The target is an Asp23/Gls24 family envelope stress response protein from Nocardiopsis, or possibly one domain of it: MTGLGHAVARDPGGRTDIPPRVVERVAVQALREVPEAGPARSRVVRAWMSGDNVRLRLRITVRYRRSVTGVADRVRSHVRERVEWATGGRVHHVDIEIAELVR

The starting binder is an antibody Fv: VH: QVQLQQWGAGLLKPSETLSLTCGVYGESFSSHVWSWVRQPPGKRLEWIGEINRLGYTKYHPSLKSRVTISLDMSKNQFSLNLTSVTAADTAVYFCARTDILLSPSLDPWGQGTLVTVSS VL: DIQMTQSPSFVSASVGDRVTITCRASQGIIKALAWYQQKPGKAPKLVIYAVSNLQSGVPSRFSGSGSGTEFTLTISSLQPEDFATYYCQHYYLGSSFGQGTKLEIK

Here is the predicted structure of the unmutated complex.
């Protein structure tokens, strides 16, 4: 390893052609499949992509009188699996914000 | 609007390689996952595996050592190879699509190919 | 592995009848469930995805419900074209199909 100052060109392993907007739509569909959870009224999903790594932020609703932690954990797990399935990448973080409790 | 058409040899001897191709018409490959499913006569559907647009595959664990699914983006085709077949591999084989924007359910399906492995 | 069990295995019914088919998962699958219709010699056709979403082109007499481990497909008024075999599928942590329910004309 030398400090020559040159970047060595490499085949981008794990390059993704899927735009963040598509990843966000995949995530919203997965969110809607989780009982007791739903999308917030606005800014429901944001995705950040760096090579094969995906980070997500979700703003969700949780049904009144349900375990917020339990619902959030199910959302996190299901959305991660679905997005990894769709992109072939790794989802390192799924940040969950509880925007509202709904009846 | 999207149609899947499949072809390949339907009669095999034990130890041969099953090879089927599925052509995709009326839509681009780019936002989909492509799957193979089989149905032995009189039995339930069995998922074989899938390939996404980047070439990443998943296979049913019981078939993983014998199965290969491949893409040809330039021809809008994907294929199934299953090596070392036995009579237990006799089934109708289907290709199918999953739209990553909707759900992992399968729609549409190819017309099916009966593959018979002589005993 | 998550096992899917359908009941009944067979339904004998008349045109105009209301039919309910049940699918039970061996563990919770959230709403990751689809229903397919298959006629003899044909490929399956997607009817319902995510428990209750009707696929485009499927008549509104079809509906789905359930969550967790127990799910139903309902046909509110049978038509001659509805006689077929119906399969459920989960797509939660892998995928598998139920054994099918054959719906026959009485």
């Amino acid at each position: 390893m030398t400090g020559l100052g040159h970047a060595v060109a490499r085949d981008p392993g794990g390059r993704t052609d899927i735009p963040p907007r598509v990843v966000e739509r995949v995530a919203v569909q997965a969110l809607r499949e989780v009982p007791e959870a739903g999308p917030a009224r606005s800014r429901v999903v944001r995705a950040w992509m760096s090579g094969d790594n995906v980070r997500l932020r979700l703003r969700i609703t949780v049904r009144y009188r349900r375990s917020v932690t339990g619902v959030a954990d199910r959302v996190r797990s299901h959305v991660r699996e679905r997005v990894e399935w769709a992109t072939g990448g790794r989802v390192h973080h799924v940040d969950i914000e509880i925007a509202e409790l709904v009846r | 609007q999207v149609q899947l058409q499949q072809w390949g040899a339907g009669l095999l001897k034990p130890s041969e390689t099953l090879s089927l191709t599925c052509g995709v018409y009326g839509e681009s490959f780019s936002s989909h996952v492509w799957s193979w499913v089989r149905q032995p006569p009189g039995k339930r559907l069995e998922w074989i595996g899938e390939i996404n647009r980047l070439g990443y595959t998943k296979y049913h664990p019981s078939l993983k050592s014998r199965v290969t699914i491949s893409l040809d983006m330039s021809k809008n085709q994907f294929s199934l190879n299953l090596t070392s077949v036995t009579a237990a591999d006799t089934a109708v084989y289907f290709c199918a699509r999953t739209d990553i924007l909707l759900s992992p359910s399968l729609d549409p399906w190819g017309q099916g190919t009966l593959v018979t492995v002589s005993s | 592995d998550i096992q899917m069990t359908q009941s009944p295995s067979f339904v004998s019914a008349s045109v105009g009848d209301r039919v309910t088919i049940t699918c039970r998962a061996s563990q919770g699958i959230i709403k990751a469930l689809a229903w397919y219709q298959q006629k003899p010699g044909k490929a399956p056709k997607l009817v319902i995805y995510a428990v209750s979403n009707l696929q485009s082109g499927v008549p509104s007499r079809f509906s789905g419900s359930g969550s967790g481990t127990e799910f139903t497909l309902t046909i509110s008024s049978l038509q001659p074209e509805d006689f077929a075999t119906y399969y459920c599928q989960h797509y939660y942590l892998g995928s598998s199909f139920g054994q099918g329910t054959k719906l026959e004309i009485k």

The site is mostly helical, taking in target residues from Asp17 to Pro35 and from His78 to Gly88. Binder residues are marked heavy or light, and all others belong to the target. Numbering is sequential along each chain, with no antibody scheme. Every structure and outcome here is a model's prediction, not a lab measurement. Each round mutates the best design so far, the incumbent.

Round 1 combines heavy Arg53Tyr, heavy Leu101Ala and light Ile30Phe. The arginine forms a salt bridge with target Asp17, the leucine rests on Val22 and Arg25, and the isoleucine meets Pro35 and His78. With these mutations, the binder likely ranks below the incumbent. No reliable pose emerges, and although lost charge pairing and packing are plausible costs, no single mutation can be blamed.

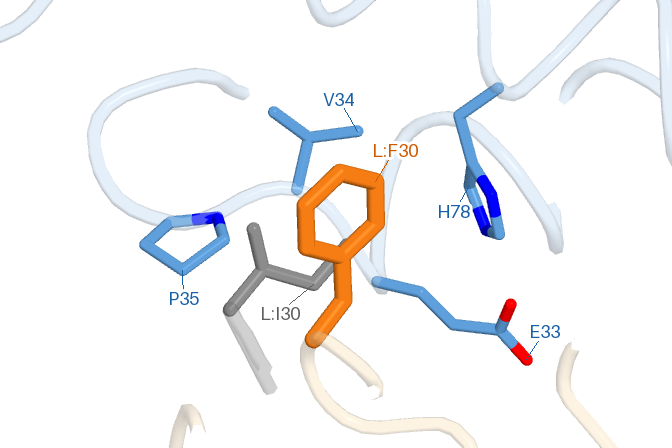
Light Ile30Phe beside target Pro35 and His78, with the old side chain gray, the new one orange and target residues blue. Only one of the repeated predictions is pictured each time, with dashes for its possible hydrogen bonds; the text goes by what most predictions agree on, which may be fewer bonds.

Round 2 tries heavy Pro104Val, in CDR-H3, where proline lies against Arg82 and Trp85. The predicted affinity trails the incumbent's. The new contacts are uncertain, but valine may give up proline's backbone constraint without reaching anything new.

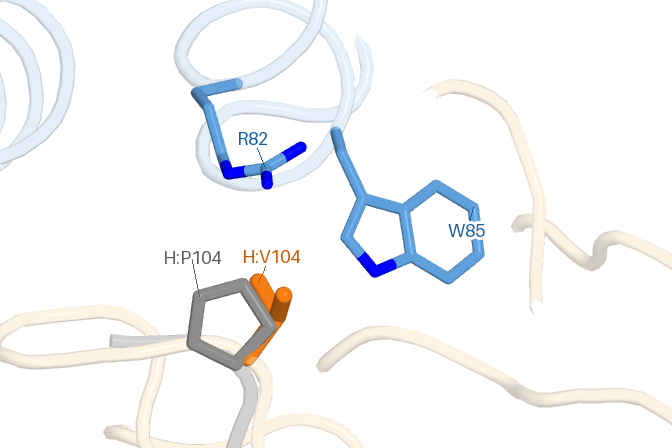
Heavy Pro104Val beside target Arg82 and Trp85.

Round 3 makes heavy Leu54Tyr, at a CDR-H2 position that only grazes Thr16 and Thr87. The computed verdict is reduced binding. The model cannot place this variant confidently; perhaps a rigid ring fits this edge poorly.

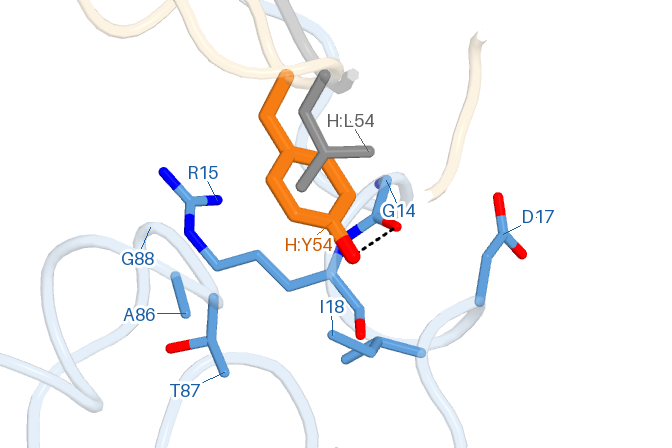
Heavy Leu54Tyr near target Asp17, Thr87 and Gly88.

Round 4 brings heavy Ile100Asp, heavy Pro104Leu and light Leu93Phe. Both original heavy residues touch Trp85, while the light leucine's backbone hydrogen bonds to Glu81. Carrying all three, the binder is probably far weaker than the incumbent. Its pose is unresolved, though a charge beside Trp85 and Ala86 could be costly, since charged groups resist leaving water.

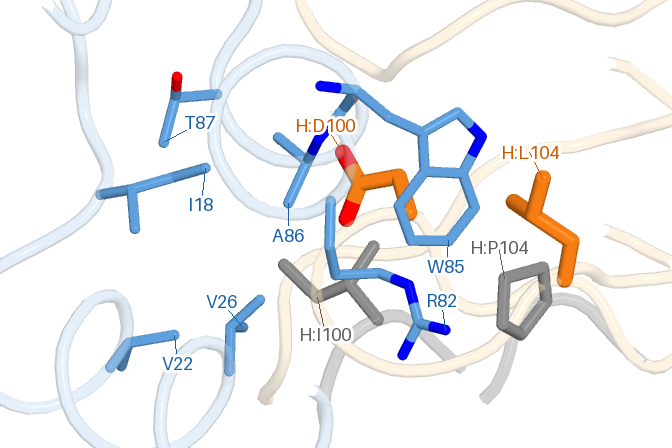
Heavy Ile100Asp and Pro104Leu, overlaid on the earlier pose, near target Trp85 and Ala86.

Round 5 tests heavy Thr98Ile, heavy Ile100Lys and light Leu93Ile, again changing heavy residues that meet Trp85 and the light residue bonded to Glu81. Relative to the incumbent, the set is predicted to strongly disfavor complex formation. There is no dependable structure, and the lysine's charge is only one suspect.

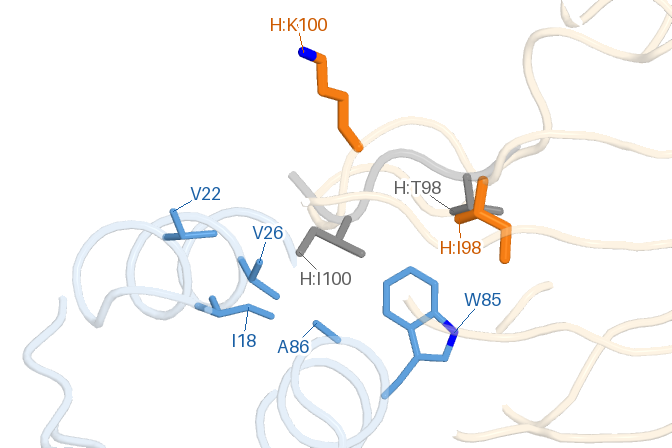
Heavy Ile100Lys and Thr98Ile, overlaid on the earlier pose, near target Val26 and Trp85.

Round 6 makes light Gly94Glu, in CDR-L3, where glycine just brushes Glu81. By the model's reckoning, this variant is a weaker binder than the incumbent. Its placement is unclear, but the new acid may repel Glu81, or the loop may need glycine's flexibility.

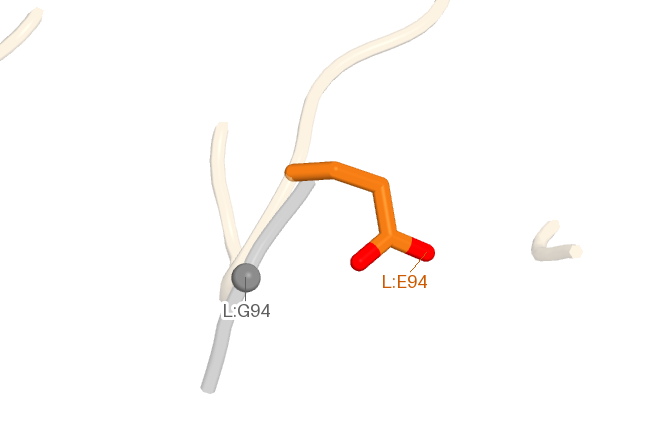
Light Gly94Glu, with no target residue close enough to draw.

Round 7 tries light Lys31Val. This CDR-L1 lysine lies along Glu33 and Pro35, and its backbone hydrogen bonds to that of Glu33. With valine, the binder likely ranks below the incumbent. The pose is unsettled; a long, positive side chain may suit the acidic neighbor better than a short, branched one.

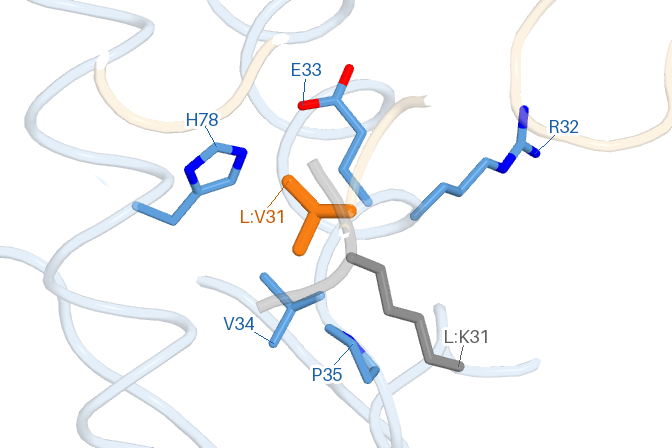
Light Lys31Val beside target Glu33 and Pro35.

Round 8 combines heavy Ile100Lys, heavy Leu102Lys and light Tyr92Leu. The isoleucine contacts Trp85 and Ala86, the leucine skims Gln29 and Arg82, and the tyrosine leans on His78. The modelled affinity falls short of the incumbent's. Without a trustworthy pose, the added charges and the lost ring both remain possible causes.

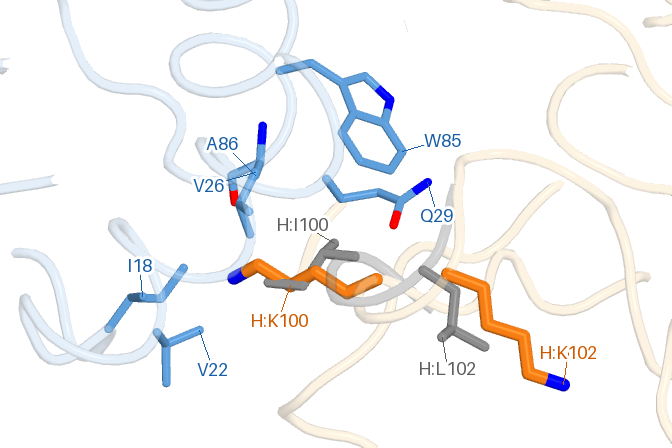
Heavy Ile100Lys and Leu102Lys, overlaid on the earlier pose, near target Gln29 and Trp85.

Round 9 introduces heavy Pro104Gln, light Ala50Lys and light Tyr91Gln. The proline sits against Arg82 and Trp85, while both light residues barely reach Glu33. The predicted verdict is reduced binding. No clear arrangement results, though trading nonpolar surface for flexible polar groups may loosen the fit.

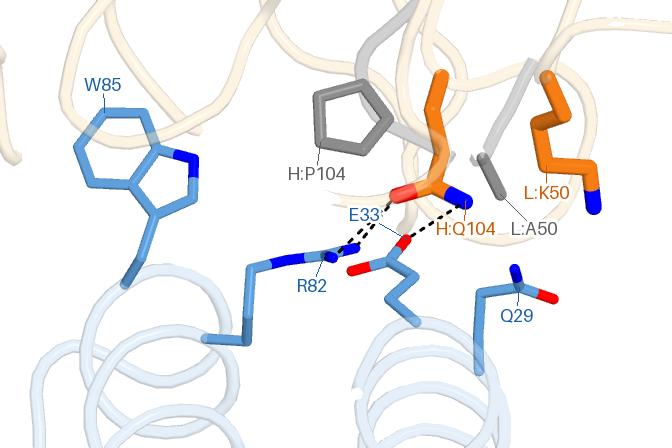
Heavy Pro104Gln and light Ala50Lys near target Gln29, Glu33, Arg82 and Trp85.

Round 10 makes heavy Leu101Asn, changing the CDR-H3 residue that covers Val22 and Arg25. Carrying asparagine, the binder is expected to be far weaker than the incumbent. Its contacts cannot be read reliably, but a polar amide is presumably a poor partner for valine and the carbon stem of arginine.

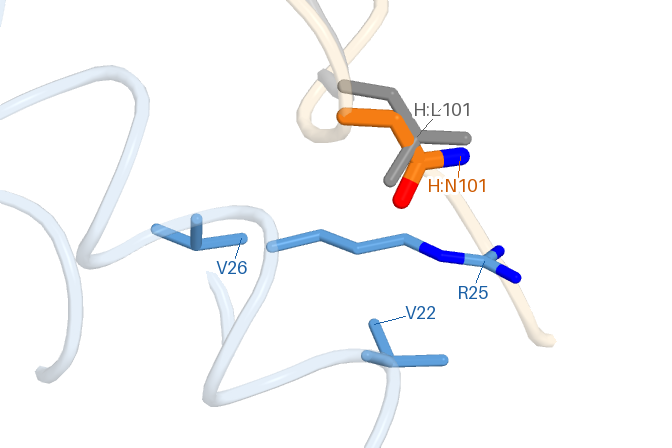
Heavy Leu101Asn beside target Val22, Arg25 and Val26.

Round 11 tests heavy Leu101Lys at the same patch. Relative to the incumbent, it seems to strongly disfavor the modelled complex. Again the pose is uncertain. Lysine may repel Arg25, but the simplest reading of both substitutions is that this position needs hydrophobic packing.

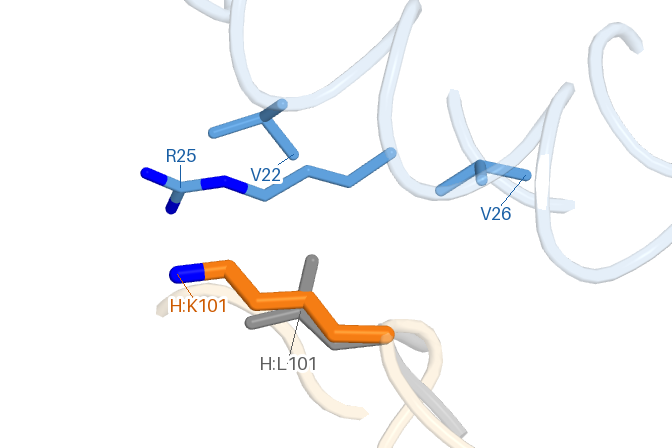
Heavy Leu101Lys beside target Val22, Arg25 and Val26.

Round 12 tries light Ile30Leu, at the CDR-L1 contact with Pro35 and His78. By the model's reckoning, this variant is a far stronger binder, and it becomes the incumbent. Leucine touches the same residues, so the contacts do not explain the gain. Moving the branch point away from the backbone may ease the fit.

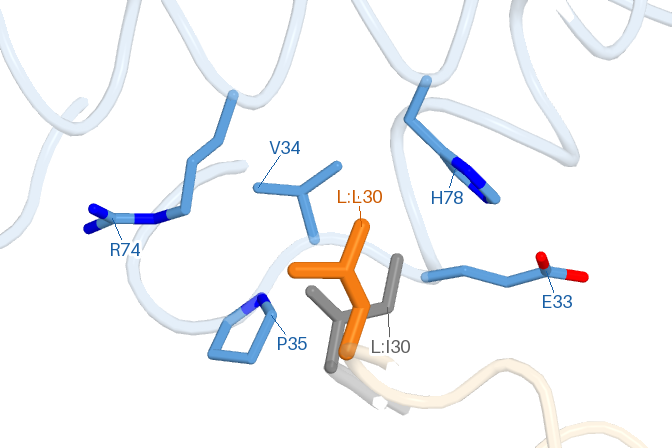
Light Ile30Leu beside target Pro35 and His78.

Round 13 makes heavy Leu54Arg, where leucine now lightly touches Arg10, Asp17 and Thr87. With arginine, the binder likely ranks alongside the incumbent, and the mutation is not kept. The pose shifts: arginine forms a salt bridge with target Asp52, hydrogen bonds to the Thr87 backbone and rests on Gly88, while light Tyr92 picks up contact with His78. The cost of taking polar groups out of water may offset these additions.

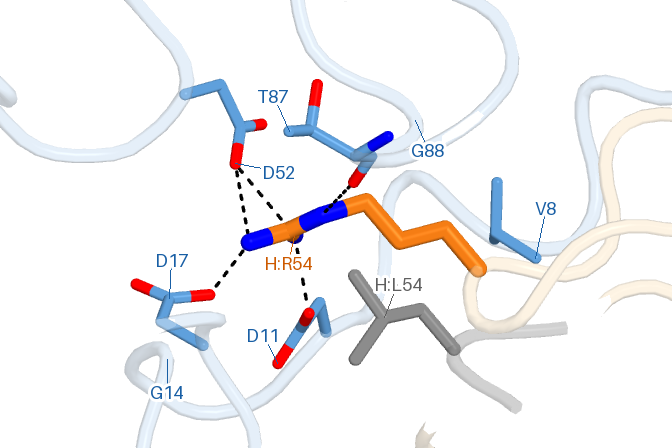
Heavy Leu54Arg near target Asp52, Thr87 and Gly88.

Round 14 tests heavy Glu50Ala, in CDR-H2, where glutamate hydrogen bonds to Trp85. The predicted affinity trails the incumbent's. Alanine still touches Trp85, and heavy Asn52 gains a bond to that residue's backbone, but heavy Ile100 loses a contact with Val26. The new interactions apparently do not repay those lost.

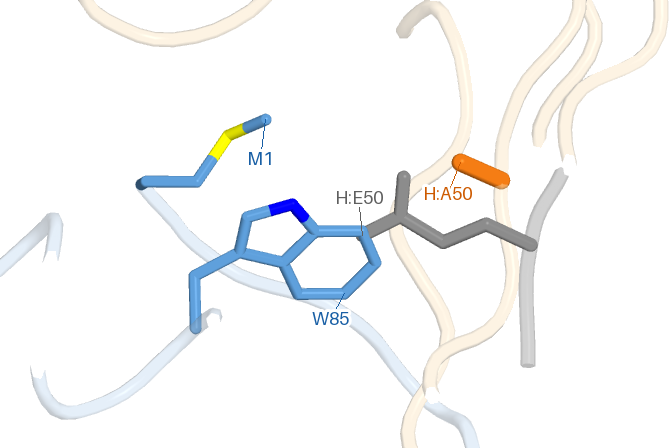
Heavy Glu50Ala beside target Trp85.

Round 15 tries heavy Pro104Tyr, revisiting the contact with Arg82 and Trp85. The computed verdict is greatly improved binding, making this the incumbent. Tyrosine keeps both partners, reaches Val26 and hydrogen bonds to the Arg82 backbone. As the pose shifts, heavy Asn52 bonds to the Trp85 backbone and heavy Ser103 to Gln29 and Glu33, while heavy Leu102 loses its backbone bond to Gln29. A hydroxyl-tipped ring probably offers a mix of reach, packing and bonding that valine, leucine and glutamine do not.

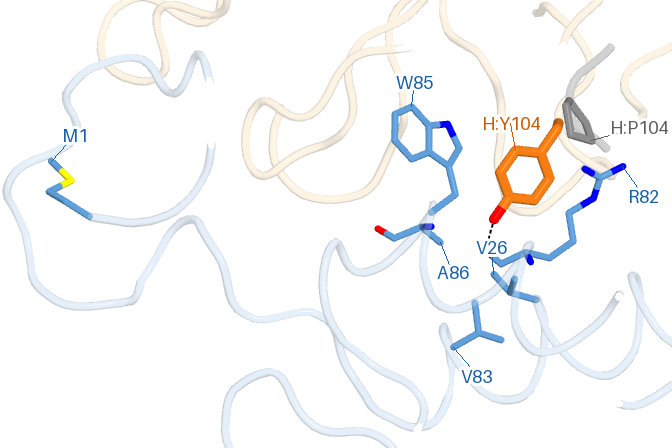
Heavy Pro104Tyr among target Val26, Arg82 and Trp85.

Round 16 combines heavy Phe29Leu, heavy Leu54Arg and heavy Tyr56Arg. The phenylalanine has no steady target contact, the leucine now rests on Gly88, and the tyrosine meets Trp85. Carrying these, the binder is predicted to be stronger than the incumbent and replaces it. Heavy Arg54 keeps Gly88 and adds a salt bridge to target Asp52, heavy Arg56 stays against Trp85, and heavy Leu29 makes no lasting contact. Heavy Tyr104 loses Val26. The bridge may help, but heavy Leu54Arg alone was neutral in an earlier background, so credit belongs to the set.

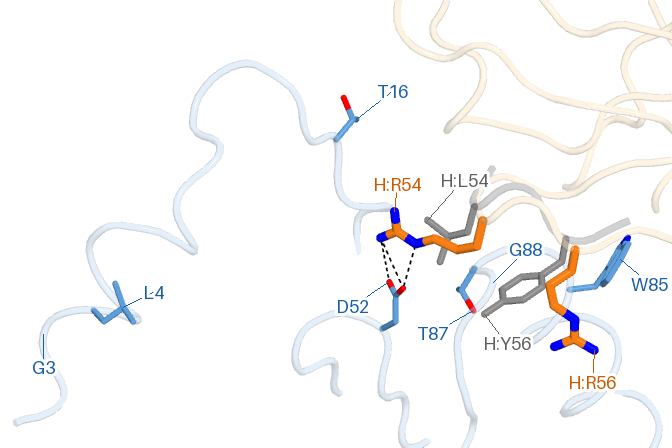
Heavy Leu54Arg and Tyr56Arg near target Asp52, Trp85 and Gly88.

That design is the overall best, predicted to bind far better than the start. It carries light Ile30Leu and heavy Phe29Leu, Leu54Arg, Tyr56Arg and Pro104Tyr: VH: QVQLQQWGAGLLKPSETLSLTCGVYGESLSSHVWSWVRQPPGKRLEWIGEINRRGRTKYHPSLKSRVTISLDMSKNQFSLNLTSVTAADTAVYFCARTDILLSYSLDPWGQGTLVTVSS VL: DIQMTQSPSFVSASVGDRVTITCRASQGILKALAWYQQKPGKAPKLVIYAVSNLQSGVPSRFSGSGSGTEFTLTISSLQPEDFATYYCQHYYLGSSFGQGTKLEIK

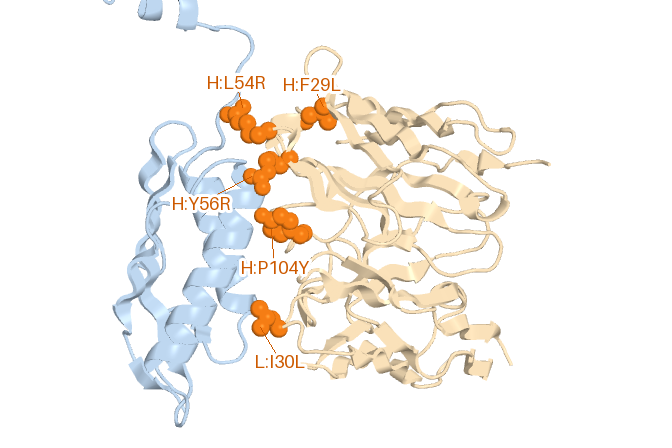
The final complex, with the target pale blue, the binder pale orange and side chains that differ from the start as orange spheres.

The predictions favor a binder that surrounds target Trp85, with tyrosine at heavy 104 to pack and bond to the helix backbone, and glutamate at heavy 50 to hydrogen bond. They favor hydrophobic side chains at heavy 101 and probably heavy 100, although the latter changes only in combinations. On the light chain, they prefer leucine at 30 against Pro35 and His78, and lysine at 31 beside Glu33. Arginines at heavy 54 and 56 fit as part of a group.

They argue most strongly against polar or charged residues at heavy 101, and also against valine at heavy 104, tyrosine at heavy 54 and glutamate at light 94, near target Glu81.